An exposed isoleucine stands out on one helix of the target, a PspA/IM30 family protein from Bacillales, with binder side chains clustered around it. Nonpolar surface spreads out from this residue, bordered by charged patches. The binder is a 72-residue minibinder that meets the site with two helices. All structures and effects on binding described here come from computation, not experiment.

Target sequence: MSKIIISKEEIRKAVHTAMSDIFEIEKEDSEMISSKVIENLKSDLIEIDDVIVEQIEDVNRDVRRNADILEEVTMINNEYQRSANKNYDESIREQKSENKSLDDTLKDYERLNGELEDNLEKLEYLVRNLNRY

Starting binder: PITPRQLRRRFRRRLRRRIRRRLLRNLLDAWDAYLDDPGDEAAARRARRAVQTLALFVRMSKEEEAEEEAED

Folding the sequences together gives this model.
């Protein structure tokens, strides 16, 4: 499809944004470094390599998936808490049945947390390897 | 109290920030290697790709954050 193009000014802003996130750096120093990076670019418009586009799309997909998993894990944990509160309002005779239900919910929580940890490791690996091409 | 949806949004922002940090670090390392040997075409290529990677990620992150705010 169409190639993705980014301007020098957009590159300057991206470097500035990333620096402000990480290095309690003075605005003047961030702007100096940003300007040095773009001084070595020969064109005002830069075409992005298709491999890089694909890698970034994969990274963004993983970010969305990890966030969706966290939301699901949180909802399951809230269900666990509501089930535990219900024990105050109901008889002790149901305690074994409720404990089994809570145990099943906990197992789902553990499984989803494991998936989240695995996806975070995959994402960190992808990020480390984005510039090895 | 924070809702699951608010946790999801906060988690996405934090993860994007971590990725930006790594990409900036990679960019600075690539530029240091290029400046150490400007005649090395492989180093120059790595530096150019690090710039493209960071810039595209920041663009896409802004687009997704805008969509997320519209949903709230």
């Amino acid at each position: 499809m169409s190639k993705i193009i980014i301007s020098k000014e957009e590159i300057r802003k991206a470097v500035h944004t990333a620096m402000s996130d990480i290095f309690e750096i003075e605005k003047e120093d961030s702007e100096m470094i940003s300007s040095k990076v773009i001084e070595n670019l020969k064109s005002d418009l830069i075409e992005i390599d298709d491999v890089i586009v694909e890698q970034i799309e994969d990274v963004n997909r993983d970010v969305r998936r990890n966030a969706d998993i966290l939301e699901e894990v949180t909802m399951i944990n809230n269900e666990y808490q509501r089930s535990a509160n219900k024990n105050y309002d109901e008889s002790i005779r149901e305690q074994k049945s409720e404990n089994k239900s809570l145990d099943d919910t906990l197992k789902d929580y553990e499984r989803l947390n494991g998936e989240l940890e695995d996806n975070l490791e995959k994402l960190e690996y992808l990020v480390r390897n984005l510039n090895r091409y | 109290p924070i809702t699951p949806r608010q946790l999801r949004r906060r988690f996405r922002r934090r993860l994007r920030r971590r990725i930006r940090r790594r990409l900036l670090r990679n960019l600075l390392d690539a530029w240091d290697a290029y400046l150490d040997d400007p005649g090395d075409e492989a180093a120059a290529r790595r530096a150019r790709r690090a710039v493209q990677t960071l810039a595209l990620f920041v663009r896409m992150s802004k687009e997704e954050e805008a969509e997320e705010e519209a949903e709230d």

Each mutant is compared with the baseline, the best design so far.

L56W, in the binder's second helix, is predicted to be strongly deleterious. The original leucine nestles against target Ile4, Val53 and Ile56, that exposed isoleucine. With tryptophan, no reliable binding arrangement emerges, probably because the indole is too large for the space.

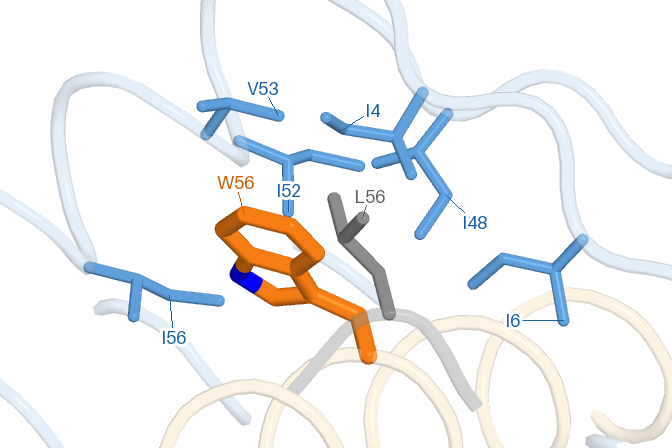
L56W near target Ile4, Val53 and Ile56, with the old side chain gray, the new one orange and target residues blue. These views use one predicted model apiece and draw its polar contacts as dashes; the description keeps to bonds found in a majority of the models.

Q52H leaves predicted affinity about where it was. Glutamine touches target Ile46, Ile48 and Ile52 and hydrogen-bonds to the backbone of Asp49. Histidine keeps only the Ile46 and Ile48 contacts, which suggests that this hydrogen bond is dispensable.

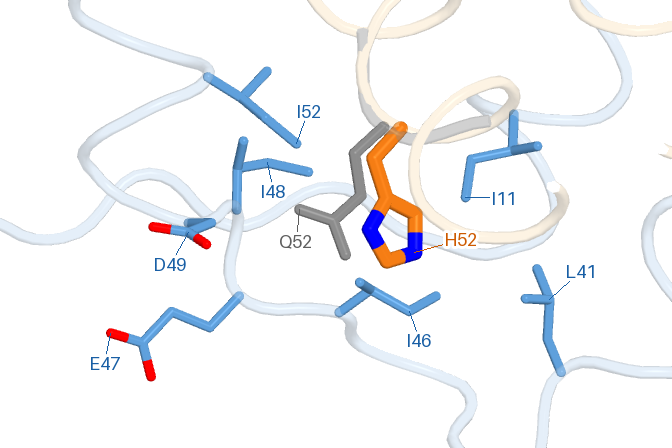
Q52H beside target Ile46, Ile48, Asp49 and Ile52.

L54I is predicted to be neutral. Leucine lies across target Val15 and Ala18, whereas isoleucine, branched closer to its backbone, reaches only Ala18. New contacts from the binder's first helix to target Val59, Leu116 and Leu120 may offset the loss.

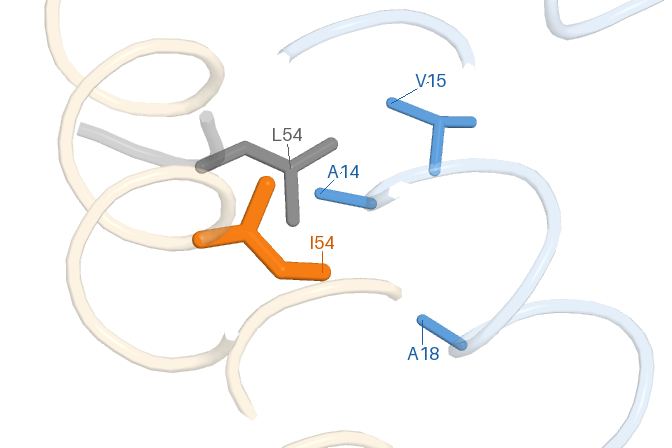
L54I facing target Ala14, Val15 and Ala18.

With A55F, predicted affinity falls sharply. The alanine's methyl group sits against target Ile6 and Ile11, and the mutant cannot be placed on the target with confidence. The chains likely approach too closely here to admit a ring.

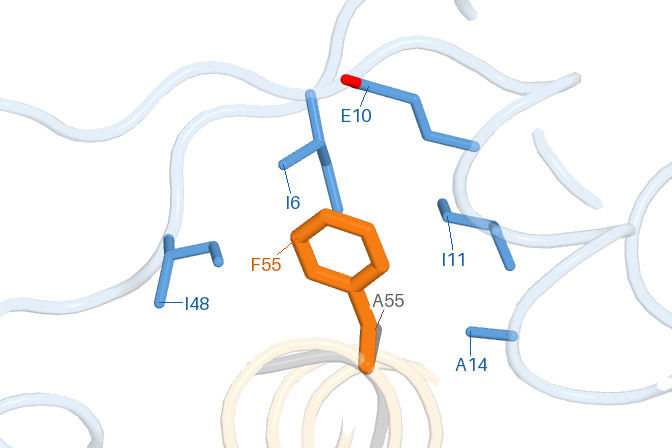
A55F near target Ile6 and Ile11.

M60W makes no appreciable difference to predicted binding. Methionine touches target Ile56, and tryptophan extends to Ile4 and Glu57 as well. This position evidently has room for bulk, but the extra contact goes unrewarded.

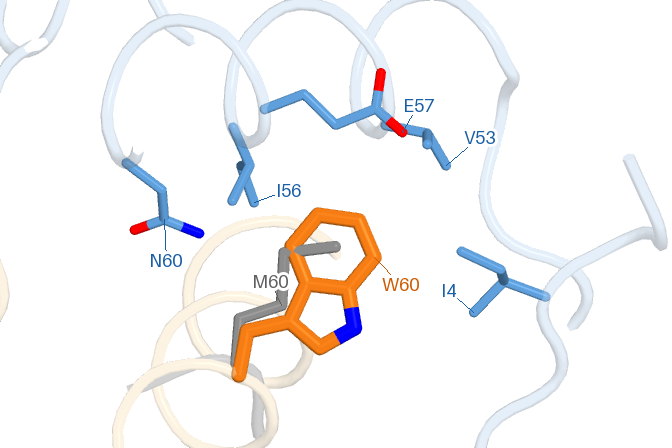
M60W alongside target Ile4, Ile56 and Glu57.

In the binder's first helix, R8M is predicted to be deleterious. Arginine rests against target Ala67 and Glu71 and forms salt bridges with Asp68 and Glu71. Methionine preserves the packing but cannot pair with either acid, so the positive charge seems to be what matters.

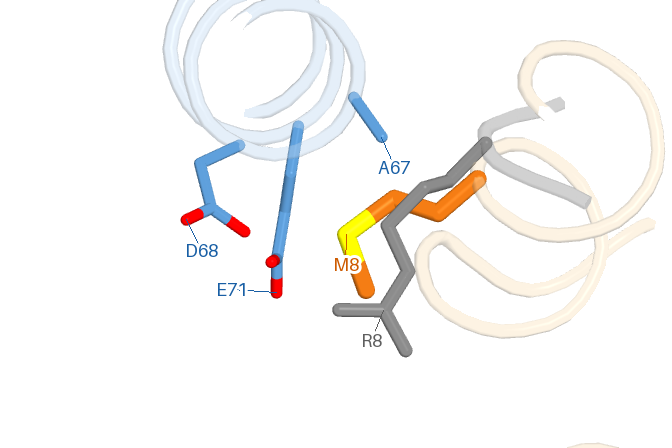
R8M opposite target Ala67, Asp68 and Glu71.

Predicted affinity drops steeply for L56E. The leucine's contacts with target Ile4, Val53 and Ile56 give way to a complex too uncertain to interpret. Burying a carboxylate among these nonpolar groups would strip it of water with nothing to compensate.

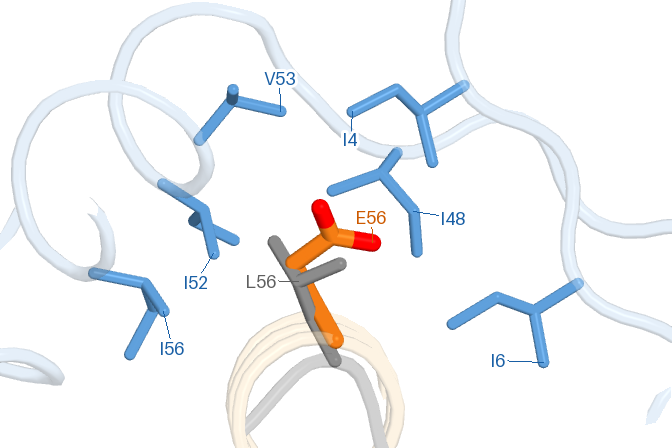
L56E laid onto the baseline pose, among target Ile4, Val53 and Ile56.

L56P is predicted to be highly deleterious too, and yields no trustworthy structure of the complex. Proline lacks leucine's reach toward the same target residues and tends to disrupt helices. Together, the swaps here suggest a need for a medium-sized, nonpolar, helix-friendly residue.

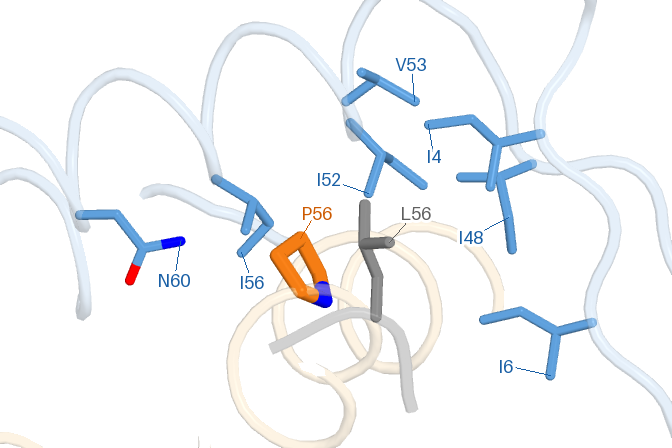
L56P overlaid on the baseline pose, near target Ile4, Val53 and Ile56.

L54F raises predicted affinity. Phenylalanine retains leucine's contacts with target Val15 and Ala18 and adds Ala14, while binder Leu28 now meets target Met19. The small alanines plausibly leave a shallow surface that a flat ring covers better than leucine or isoleucine can. This mutant becomes the baseline.

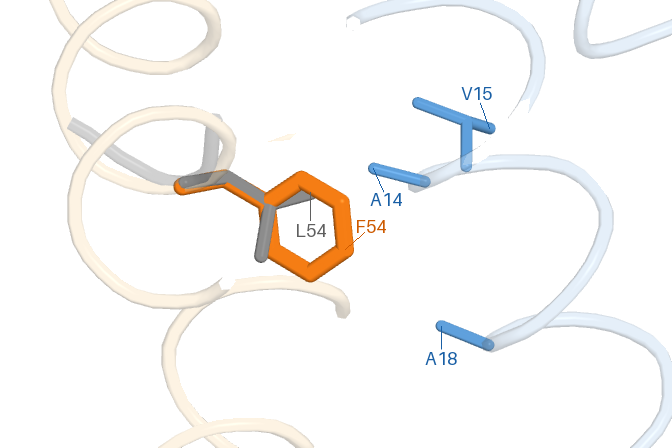
L54F over target Ala14, Val15 and Ala18.

The predicted effect of V51I is neutral. Valine touches target Ile11, and the longer isoleucine also reaches Val37 and Leu41. The contacts do not explain why this brings no gain, and valine stays.

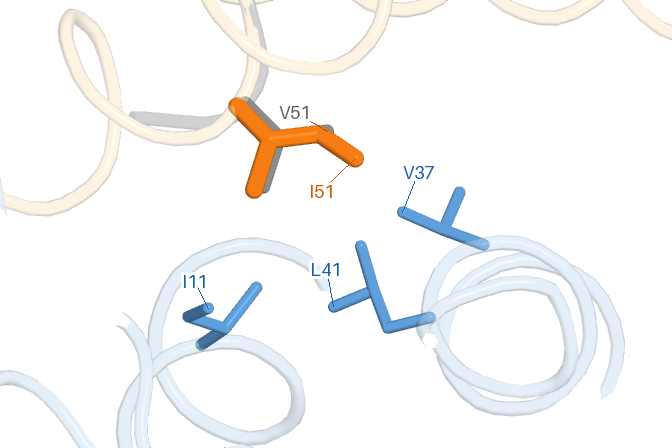
V51I among target Ile11, Val37 and Leu41.

The double mutant R21F/M60Y is predicted to bind about as well as the baseline. Phe21 keeps the arginine's contact with target Ile22 and adds Phe23, while Tyr60 extends from target Ile56 to Glu57 and Asn60. Meanwhile, the salt bridge from binder Arg20 to target Asp21 disappears. Gains and losses may cancel, but the two swaps cannot be judged separately.

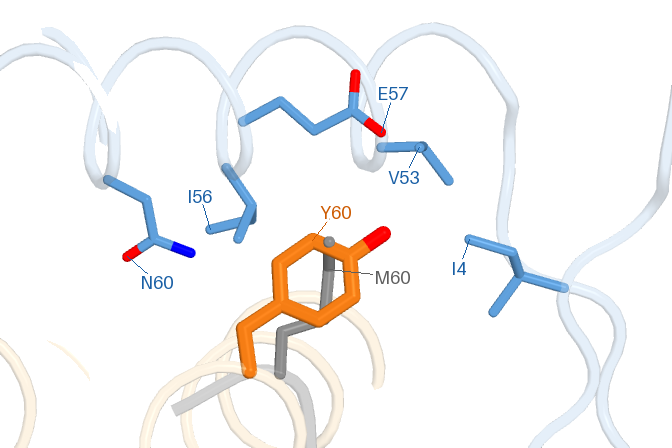
M60Y beside target Ile56, Glu57 and Asn60.

E64R scarcely moves predicted affinity. Both side chains touch target Asn60, but the charge reversal removes a salt bridge to target Arg64. Binder Glu71 pairs with that arginine instead, perhaps making up the difference.

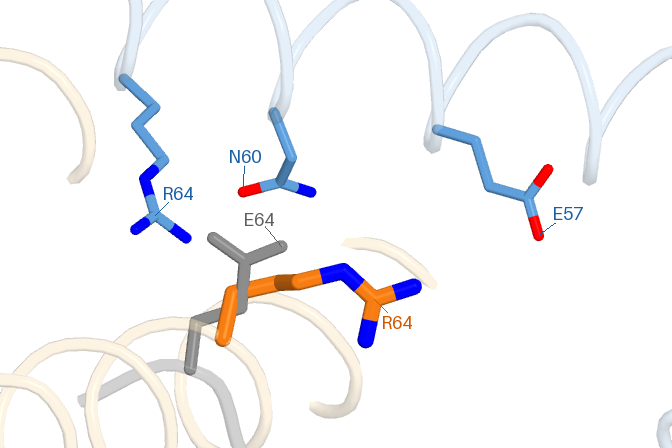
E64R near target Asn60 and Arg64.

For L28H, predicted affinity falls. Leucine leans on target Met19 in the baseline, whereas histidine leaves it and touches Ile33. The more polar imidazole is probably a poorer partner for this hydrophobic patch.

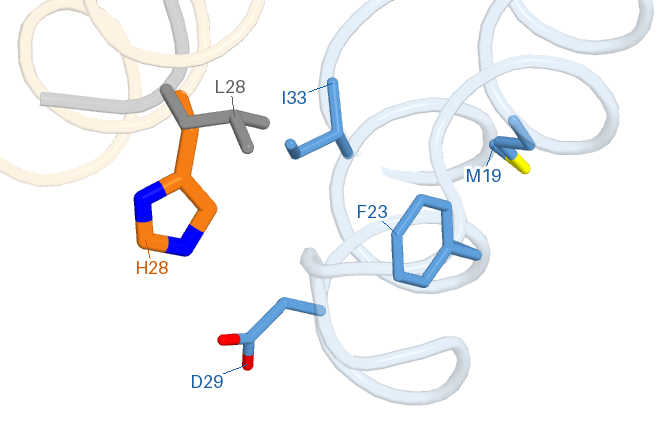
L28H near target Met19 and Ile33.

R16A/W31Y is predicted to be beneficial. Arg16 only grazes target Val63, and alanine makes no lasting contact. Trp31 lies against target Val37 and Asn40; tyrosine keeps Val37, trades Asn40 for Lys36 and hydrogen-bonds to that lysine's backbone. Binder Arg5 also gains a salt bridge to target Glu71. The tyrosine may fit better, or removing the arginine may help, but neither swap is tested alone. Both join the baseline.

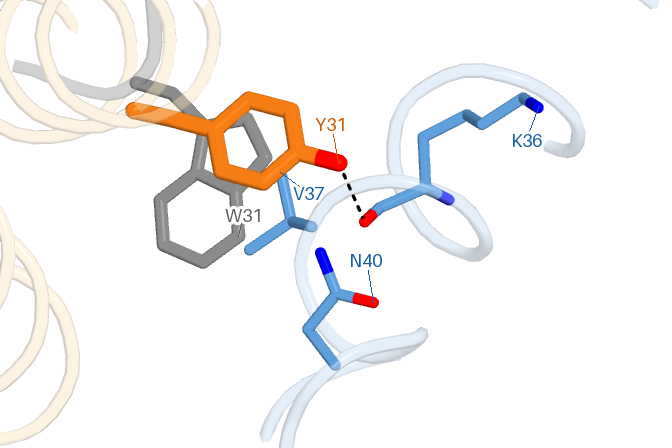
W31Y against target Lys36, Val37 and Asn40.

M60L has essentially no predicted effect. Methionine touches target Ile56 and Glu57 in this baseline, and leucine exchanges both for Asn60. The precise packing here appears to matter little.

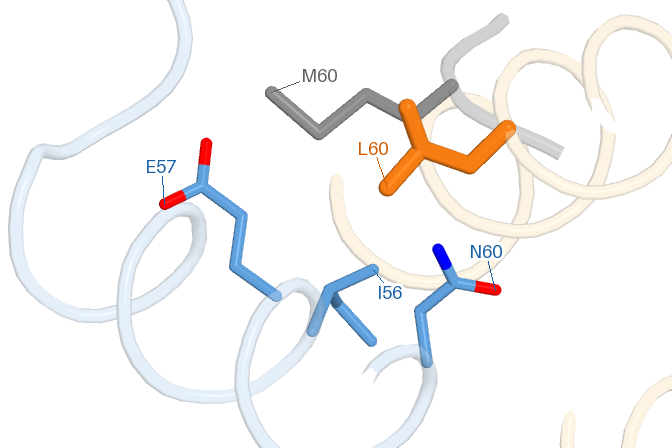
M60L near target Ile56, Glu57 and Asn60.

Predicted affinity rises with A47F. Alanine has no steady partner on the target, but phenylalanine reaches Val37, Asn40 and Leu41, and binder Val51 also gains contact with Leu41. The ring likely covers nonpolar surface that was underused, although V51I shows that merely touching it is not enough. The gain comes despite the loss of binder Tyr31's hydrogen bond, and Phe47 is carried forward.

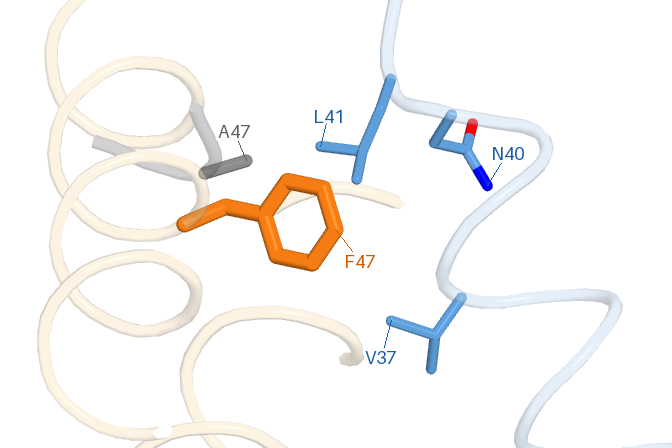
A47F facing target Val37, Asn40 and Leu41.

M60Q is predicted to be neutral. Methionine, now resting against target Glu57 and Asn60, gives way to a glutamine that hydrogen-bonds to Asn60. Tolerance of aromatic, aliphatic and polar residues suggests a position on the rim of the interface.

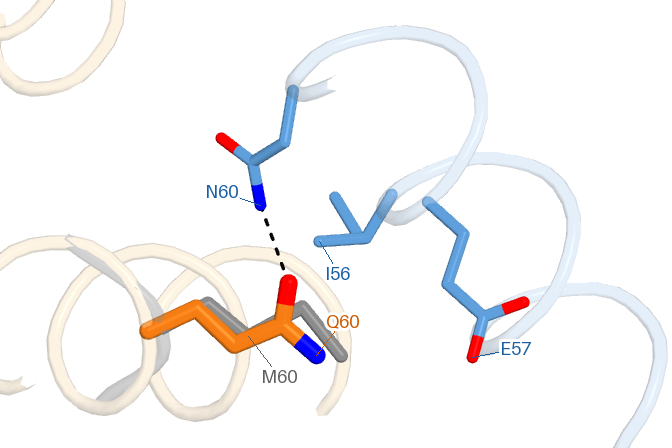
M60Q beside target Glu57 and Asn60.

The best design overall is R16A/W31Y/A47F/L54F. Its interface is modelled with confidence, and it is predicted to bind far better than the starting binder.

Final binder: PITPRQLRRRFRRRLARRIRRRLLRNLLDAYDAYLDDPGDEAAARRFRRAVQTFALFVRMSKEEEAEEEAED

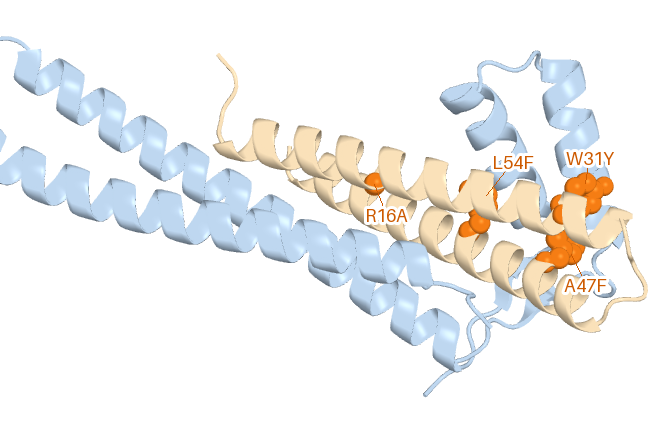
The final complex, with the target pale blue, the binder pale orange and side chains that differ from the start as orange spheres.

The predictions favor a snug nonpolar core on the binder's second helix, with leucine at position 56 against target Ile4, Val53 and Ile56, and a small alanine at 55 against target Ile6. Nearby, they favor phenylalanine at 54, over target Ala14, Val15 and Ala18, and at 47, against Val37, Asn40 and Leu41. On the first helix, they prefer arginine at 8 for target Asp68 and Glu71, hydrophobic leucine at 28, and Ala16 and Tyr31 as a pair. Binder positions 51, 52, 60 and 64 tolerate the swaps tried but gain nothing from them. The changes to avoid are bulky rings at 55 or 56, an acid or proline at 56, histidine at 28 and loss of the positive charge at 8.